# Mutations in a minibinder against a Formosa PpiC domain-containing protein

A tryptophan on a β-strand is the most distinctive residue of the site examined here, a surface of aromatic, polar and charged side chains on the PpiC domain-containing protein from Formosa.

Target sequence: MSAVLCNAQDSFDGTIDDVATSEQAKIFIKQNKDLKGKYFVFNKEKHNTTLAKELFEMPVGRSKVYENEFNKTTYKIIDKHETTYYRASYIFIDSEGLDETDLKRLKQTIYSKFNQGQHFNDLVQRYSMDKNASRGGDTGWFINGKMPIEVEEELIKNNKNHYLNKLFTVDIPEKNWHYIILKTEEPKPIEEIQVIKITEAY

Starting minibinder, 77 residues: MKKLTIEEQKEIIKSKIEKYLKNEKIDIKYTLTYDKKEKEFKFEVKNSKKSLQPIIANQIEELEQEFEIAKAEVEIQ

Computed backbone of the complex, before any changes:
């Protein structure tokens, strides 16, 4: 009697025609390295290339084949759905080395300057301690995993509690992390497709 | 018939990456090279050795995906 080891997650017994989930696609690619497989997520707001436009018009399960003298490349649509994306800009403050009075004054200075009409981009460049400051502190469109959990809770789960173009603060005192956040966009549903690409030499 | 040279393909991929970085306001350095043995482009992000938050890691993952998309677009030409 062999030991019961649960290893189904690391194995996929299908052909490309049987691939129906992103997890299956990633396993398939690992198991078939000679096919030089790649997994793609195309986002309709970000990707407007010729390839992307063609793939967005295809139904789930459909494949498109491109051939030249040396290779046959197949793109298969695995999934198509809308995903809600979020966006904001932020100033990051690491309070290590600041006492509570100095931290409070810094936050008040930033709020005051913003409320007096200074552009948030300028405040980000001046005050933010994050590398993203040079680009105005913009998160870009995201769904998760881009910000600390505490910040994402406010931007995702509690998004309706915050107004466009109004500042709010999220503090993570146990890490000395402080975020002054500008809600720059309402949440946006964006069409996405998941695609597996394989390449076969004849 | 006229095929794009490797340098022409590289400039197309680089142009798409730079447009993405500008539009998303991302300040990340990278290298783009052509591997003659594998006959494909390679992309490497120059990772900061220290980051104050996880946003940089996610930006790198997104950028690597954008490279793969740009590479794929060139390949179907």
């Amino acid at each position: 009697m062999s030991a019961v080891l649960c290893n189904a997650q690391d194995s996929f017994d299908g052909t490309i025609d049987d691939v129906a989930t992103s997890e299956q696609a990633k396993i398939f690619i690992k198991q078939n390295k000679d096919l030089k497989g790649k997994y793609f997520v195309f986002n309709k707001e970000k990707h407007n290339t010729t390839l992307a436009k063609e793939l967005f018009e295809m139904p789930v399960g459909r494949s498109k084949v491109y051939e030249n003298e040396f290779n046959k490349t197949t793109y298969k649509i695995i999934d198509k759905h809308e995903t809600t994306y979020y966006r904001a800009s932020y100033i990051f403050i690491d309070s290590e080395g600041l006492d509570e009075t100095d931290l409070k004054r810094l936050k008040q200075t930033i709020y005051s300057k913003f409320n007096q009409g200074q552009h948030f981009n300028d405040l980000v460049q001046r005050y933010s301690m994050d590398k993203n400051a040079s680009r105005g502190g913009d998160t870009g469109w995201f769904i998760n995993g881009k910000m600390p959990i505490e910040v994402e809770e406010e931007l995702i789960k509690n998004n309706k509690n915050h107004y466009l173009n109004k500042l709010f603060t999220v503090d993570i005192p146990e890490k000395n992390w402080h975020y002054i956040i500008l809600k720059t966009e309402e949440p946006k549903p964006i069409e996405e497709i998941q695609v597996i690409k394989i390449t076969e030499a004849y | 018939m006229k095929k794009l040279t490797i340098e022409e393909q590289k400039e197309i991929i680089k142009s798409k990456i730079e447009k993405y970085l500008k539009n998303e306001k991302i300040d990340i350095k990278y290298t783009l090279t052509y591997d003659k043995k594998e006959k494909e482009f390679k992309f490497e992000v120059k990772n900061s050795k220290k980051s104050l938050q996880p946003i940089i890691a996610n930006q790198i993952e997104e950028l690597e995906q954008e490279f793969e998309i740009a590479k794929a677009e060139v390949e179907i030409q």

Each mutant was made from, and compared with, the best design up to that point, called the template. All structures and binding effects were computed rather than measured, and only experiments could confirm them.

## 1. E24Q

E24Q, in binder helix 1, was predicted to leave binding about the same and was not kept. Replacing Glu24 with glutamine removed a negative charge while preserving the size of the side chain. Neither the starting design nor the mutant could be placed reliably on the target, so there were no contacts to compare.

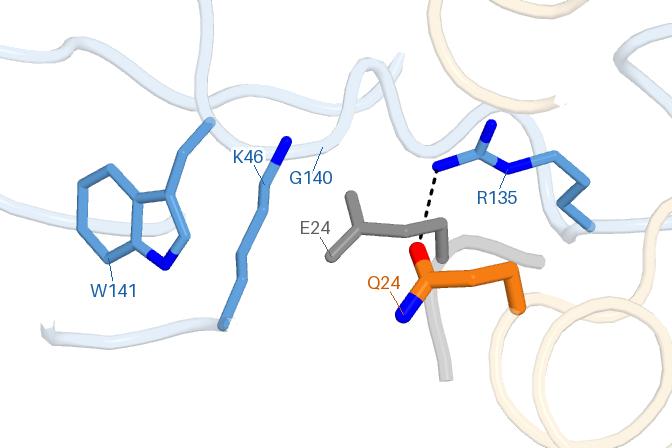
E24Q is shown with the old side chain in gray, the new one in orange, and target Lys46, Arg135, Gly140 and Trp141 in blue. Here and below, any dashes link polar atoms that lie close in one sampled model; the text goes by what most predictions agree on, which may be fewer bonds.

## 2. A72V

In helix 2, A72V was computed to be unfavorable, and the binder retained Ala72. The binding mode was uncertain both before and after the mutation. Valine is bulkier than alanine and its β-branch suits a helix less well, either of which may have contributed.

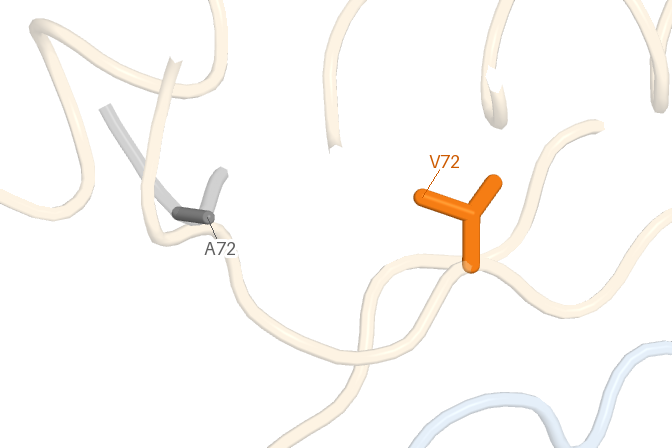
A72V is shown with the old binder laid onto the new pose and no target residue near enough to draw.

## 3. L52F

The loop mutation L52F made no appreciable difference to predicted binding and was set aside. With a larger, aromatic side chain in place of Leu52, the binder still lacked a well-defined position on the target, so the result said little about this residue's role.

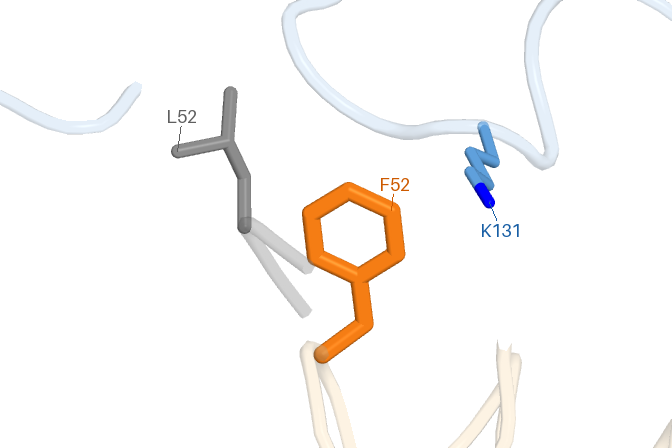
L52F is shown with target Lys131, the old binder having been laid onto the new pose.

## 4. K19E

The K19E mutant, a charge reversal in helix 1, was predicted to bind better and became the template. The binder now adopted a credible binding mode, although Glu19 itself made no persistent contact with the target. The site carries several lysines and arginines, so a more negative binder may have been favored through longer-range electrostatics.

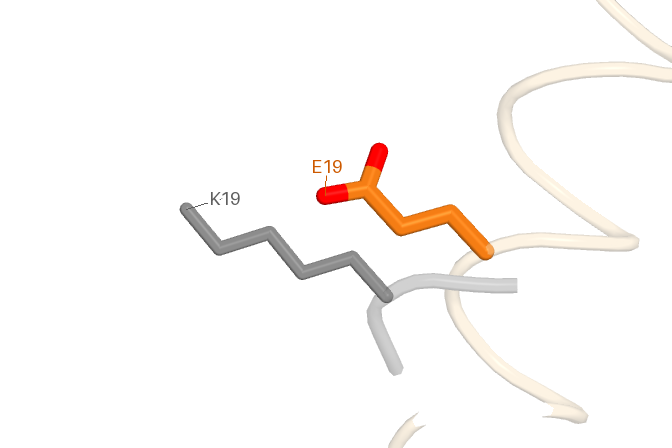
K19E is shown with no target residue close enough to be drawn.

## 5. E73R

E73R, in helix 2, was computed to be strongly unfavorable and was discarded. In the template, binder Glu73 lay against target Thr49 and Leu51, forming hydrogen bonds with Thr49 and the Leu51 backbone. The mutant had no reliable placement. Arginine is longer and donates hydrogen bonds where glutamate accepts them, so it probably could not reproduce this arrangement.

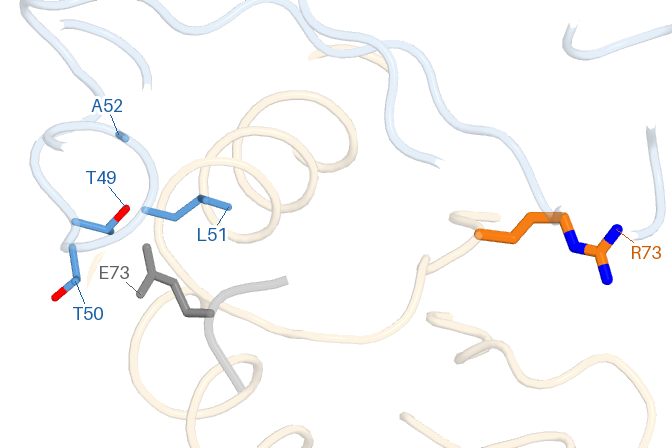
The E73R mutant is laid onto the template's pose beside target Thr49, Thr50, Leu51 and Ala52.

## 6. E75Y

With E75Y, near the end of helix 2, the design was predicted to bind far worse, so Glu75 stayed. This binder glutamate had formed a salt bridge with target Lys197. Tyrosine offers a bulky neutral ring in place of the charge, and losing the ion pair plausibly explained why the binding mode became uncertain.

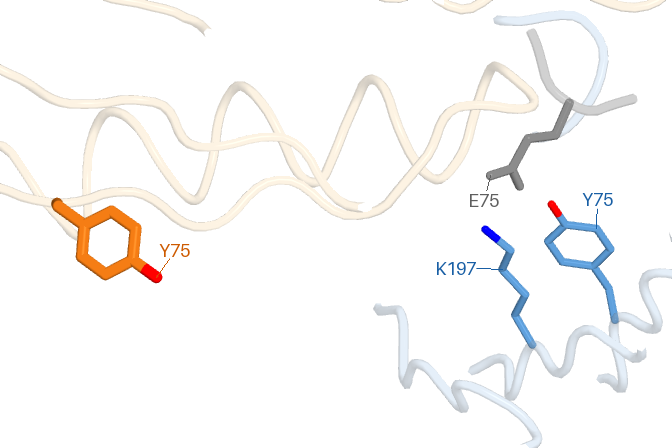
The E75Y mutant is superimposed on the template's pose, with target Tyr75 and Lys197.

## 7. E40D

E40D, in binder strand 2, was computed to be roughly neutral and was not adopted. The side chain became shorter but kept its charge, and neither version engaged the target consistently. Elsewhere, binder Glu73 lost its packing against target Leu51, as did binder Ile76 against target Tyr75, at no evident cost.

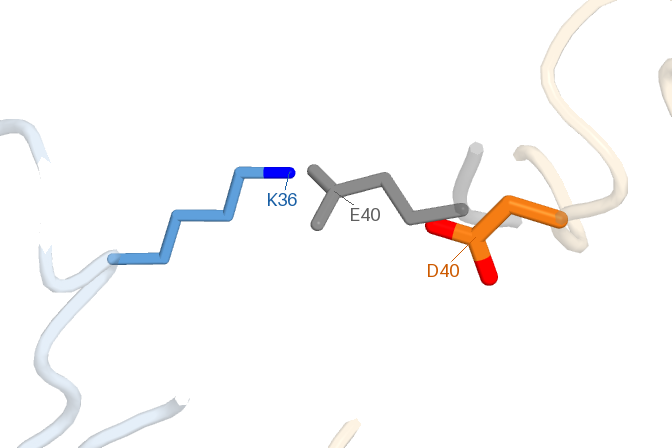
E40D is shown with target Lys36.

## 8. L63I

The helix 2 mutant L63I was predicted to bind much worse and was dropped. Binder Leu63 had no stable contact with the target, yet the mutant could no longer be positioned with confidence. Interface contacts did not explain this. Moving the side-chain branch closer to the backbone may have disturbed the helix or the binder's internal packing.

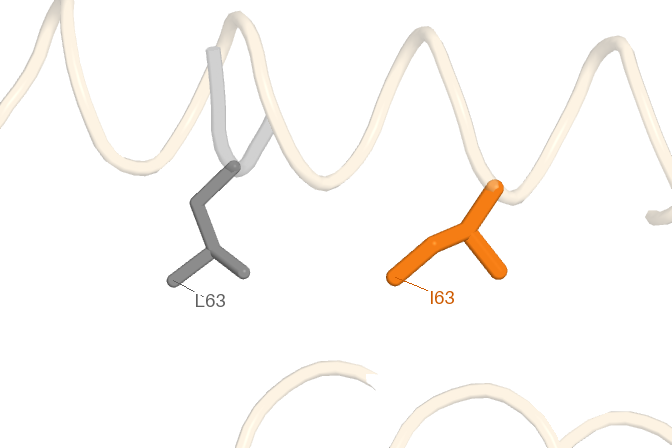
The L63I mutant is laid onto the template's pose, with no target residue within drawing distance.

## 9. Q53L

Q53L, in the loop before helix 2, was computed to be highly unfavorable, leaving the template unchanged. Binder Gln53 had rested against target Phe92, Asp130 and Trp177 and formed a hydrogen bond with Tyr179. With leucine, no dependable binding mode remained. Despite its aromatic walls, this spot appeared to need a polar group that could pair with the tyrosine hydroxyl and sit beside an aspartate.

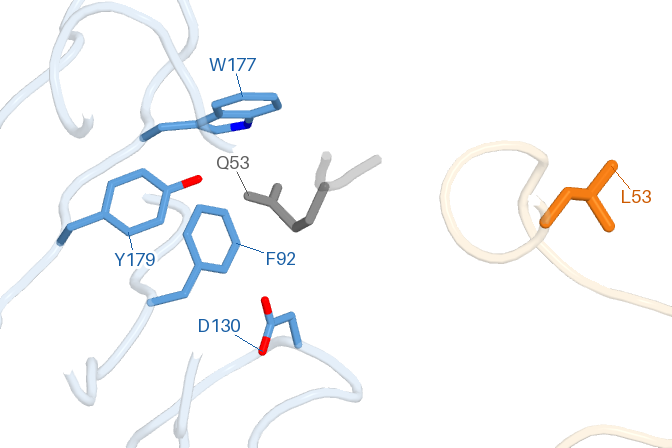
The Q53L mutant is overlaid on the template's pose among target Phe92, Asp130, Trp177 and Tyr179.

## 10. K16L

K16L, in helix 1, was computed to be favorable and joined K19E in the template. Binder Lys16 had made no lasting target contact, whereas Leu16 packed against target Thr49. New hydrogen bonds linked binder Gln59 and the Lys25 backbone to target Arg135, and binder Glu73 to target Thr50. Meanwhile, Gln59 lost its bond to target Asn132, and Glu73 its packing against target Leu51. The gain could have reflected the new nonpolar contact, the removal of a positive charge or these wider adjustments.

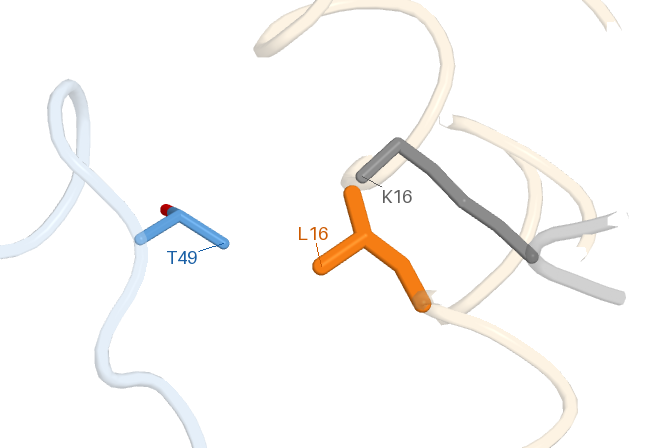
K16L is shown beside target Thr49.

## 11. Y20F

Predicted binding was essentially unchanged by Y20F in helix 1, and Tyr20 was retained. Both rings only grazed target Lys46, suggesting that the hydroxyl contributed little. The hydrogen bond between binder Gln59 and target Arg135 disappeared without a clear penalty.

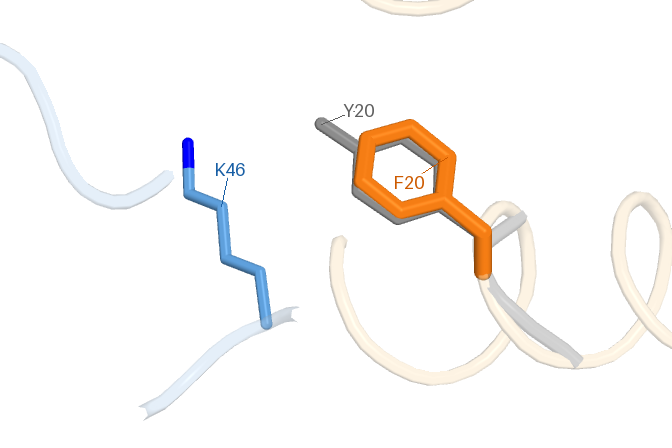
Y20F is shown with target Lys46.

## 12. I26Q

The I26Q mutant was predicted to bind about as well as the template and was not carried forward. Whether nonpolar or polar, this binder loop residue made only marginal contact with target Arg135, consistent with a tolerant position at the rim. Binder Gln59 again lost its hydrogen bond to that arginine.

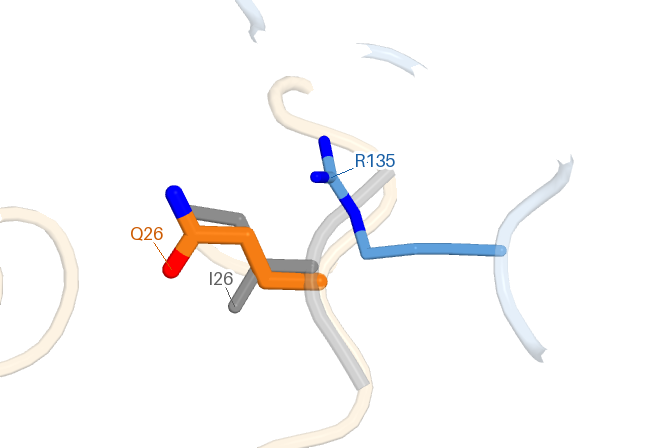
I26Q is shown with target Arg135.

## 13. E68P

E68P, within helix 2, was computed to be very unfavorable and was rejected. Binder Glu68 had formed a salt bridge with target Lys38 and leaned against Phe40, while the mutant had no trustworthy placement. Proline removes the charge, lacks a backbone amide hydrogen and tends to kink helices, so the lost interactions could not be separated from possible damage to the fold.

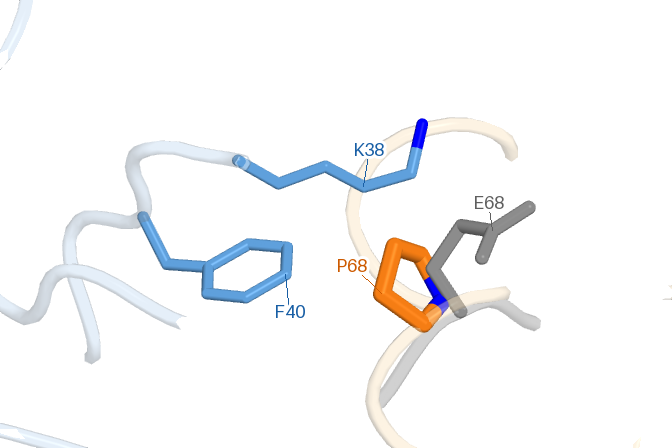
E68P is shown with target Lys38 and Phe40.

## 14. E73V

With E73V in helix 2, the design was predicted to bind worse, and Glu73 remained. In this template, the binder glutamate packed against target Thr49 and Thr50 and formed hydrogen bonds with both, as well as with the backbones of Thr50 and Leu51. Val73 preserved only the packing against Thr49, and binder Gln59 switched from target Arg135 to Asn132. Together with E73R, this suggested that position 73 needed a hydrogen-bond acceptor at the start of the target helix.

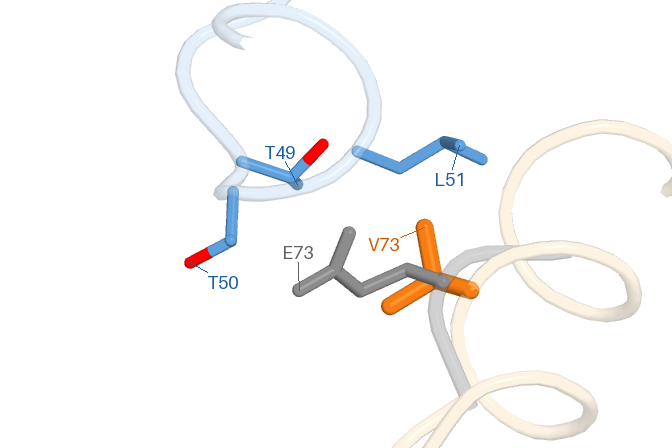
E73V is shown with target Thr49, Thr50 and Leu51.

## 15. L52I

The computed effect of L52I was negligible, and the template stayed as it was. Binder Leu52 had brushed target Trp177, whereas Ile52 had no regular partner. Binder Pro54 gained packing against that tryptophan, and Gln59 lost its bond to target Arg135. Like L52F, this pointed to a loop position that accepted different hydrophobic shapes.

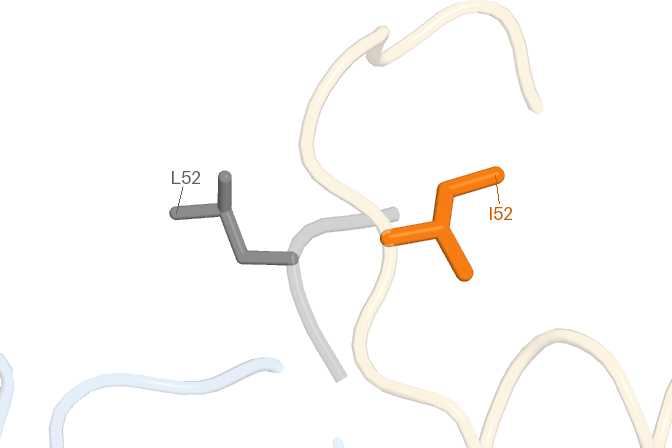
L52I is shown without target residues, none being close enough to draw.

## 16. E66Q

E66Q, in helix 2, was computed to be favorable and was added to the template. Binder Glu66 had packed against target His47 and formed a hydrogen bond with it, while Gln66 touched it only lightly. The contacts therefore did not account for the gain. One possibility was that a neutral amide cost less to withdraw partly from water than a carboxylate did.

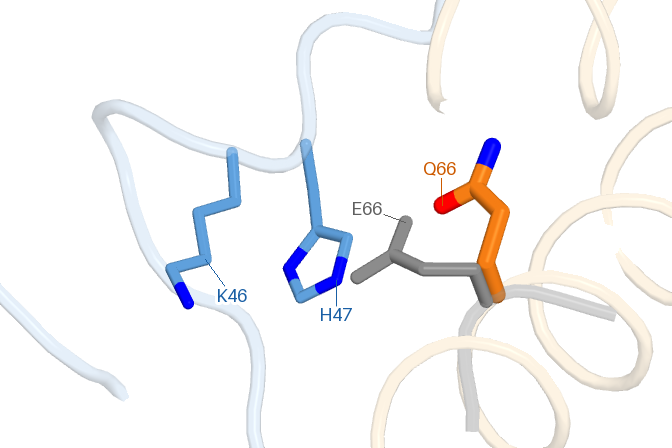
E66Q is shown with target Lys46 and His47.

## 17. L21K

The helix 1 mutant L21K was predicted to bind better and became the template. Neither Leu21 nor Lys21 maintained contact with the target. Elsewhere, binder Gln65 gained a hydrogen bond to the backbone of target Val41, while binder Lys25 came near the similarly charged target Arg87. The binder lost the packing of Gln53 against target Tyr179, the backbone hydrogen bond from Ile55 to target Lys146, and the bond from Gln59 to target Arg135. These mixed changes gave no clear explanation, and the benefit was presumably indirect.

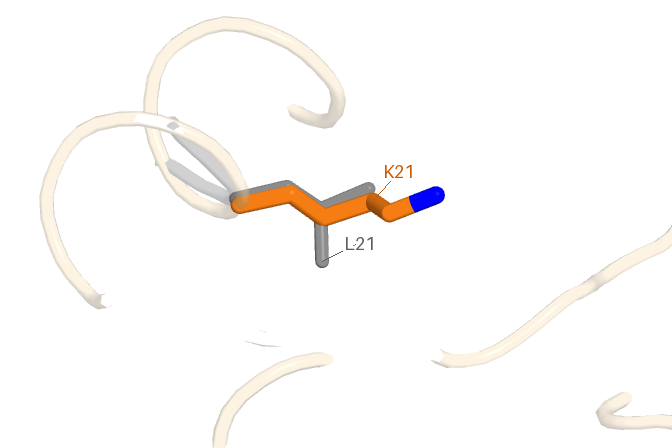
L21K is shown with no target residue near enough to include.

## The best design and what the target favors

The best design carried K16L+K19E+L21K+E66Q. It was predicted to bind far better than the starting design, with a confidently modelled interface.

Final sequence: MKKLTIEEQKEIIKSLIEEYKKNEKIDIKYTLTYDKKEKEFKFEVKNSKKSLQPIIANQIEELEQQFEIAKAEVEIQ

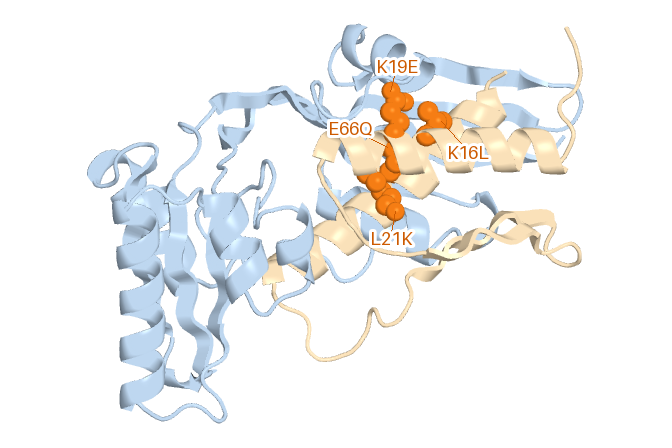
The whole final complex is shown with the target in pale blue, the binder in pale orange and the side chains that differ from the start as orange spheres.

Helix 2 and the preceding loop carried most of the modelled interface. At one end, the predictions favored a polar amide at binder position 53, set against target Trp177 and hydrogen-bonded to Tyr179. Next to it, binder Pro54 packed against target Met147, Pro148 and Trp177, and binder Ile55 against target Tyr90, Thr139, Phe142 and Met147. Farther along, binder Ile69 and Ala72 covered target Phe40, and binder Ile76 met target Leu51 and Tyr66. Of these nonpolar positions only 72 was varied, with alanine preferred to valine.

The predictions also favored glutamate at binder positions 68 and 75, opposite target Lys38 and Lys197, and at 73, accepting hydrogen bonds from target Thr49 to Leu51. Further salt bridges joined binder Glu24 and Glu62 to target Lys46, and binder Glu61 to target Lys146, although their value in this complex was untested. Acidity was not preferred everywhere, since glutamine ranked above glutamate at binder position 66. In helix 1, the preferred residues were leucine at 16, against target Thr49, and glutamate at 19 and lysine at 21, both without steady target contacts.

Binder positions 20, 26, 40 and 52 tolerated the mutations tried. The predictions argued against making Gln53 hydrophobic, removing the carboxylates at 73 and 75, or altering helix 2 with proline at 68 or β-branched residues at 63 and 72.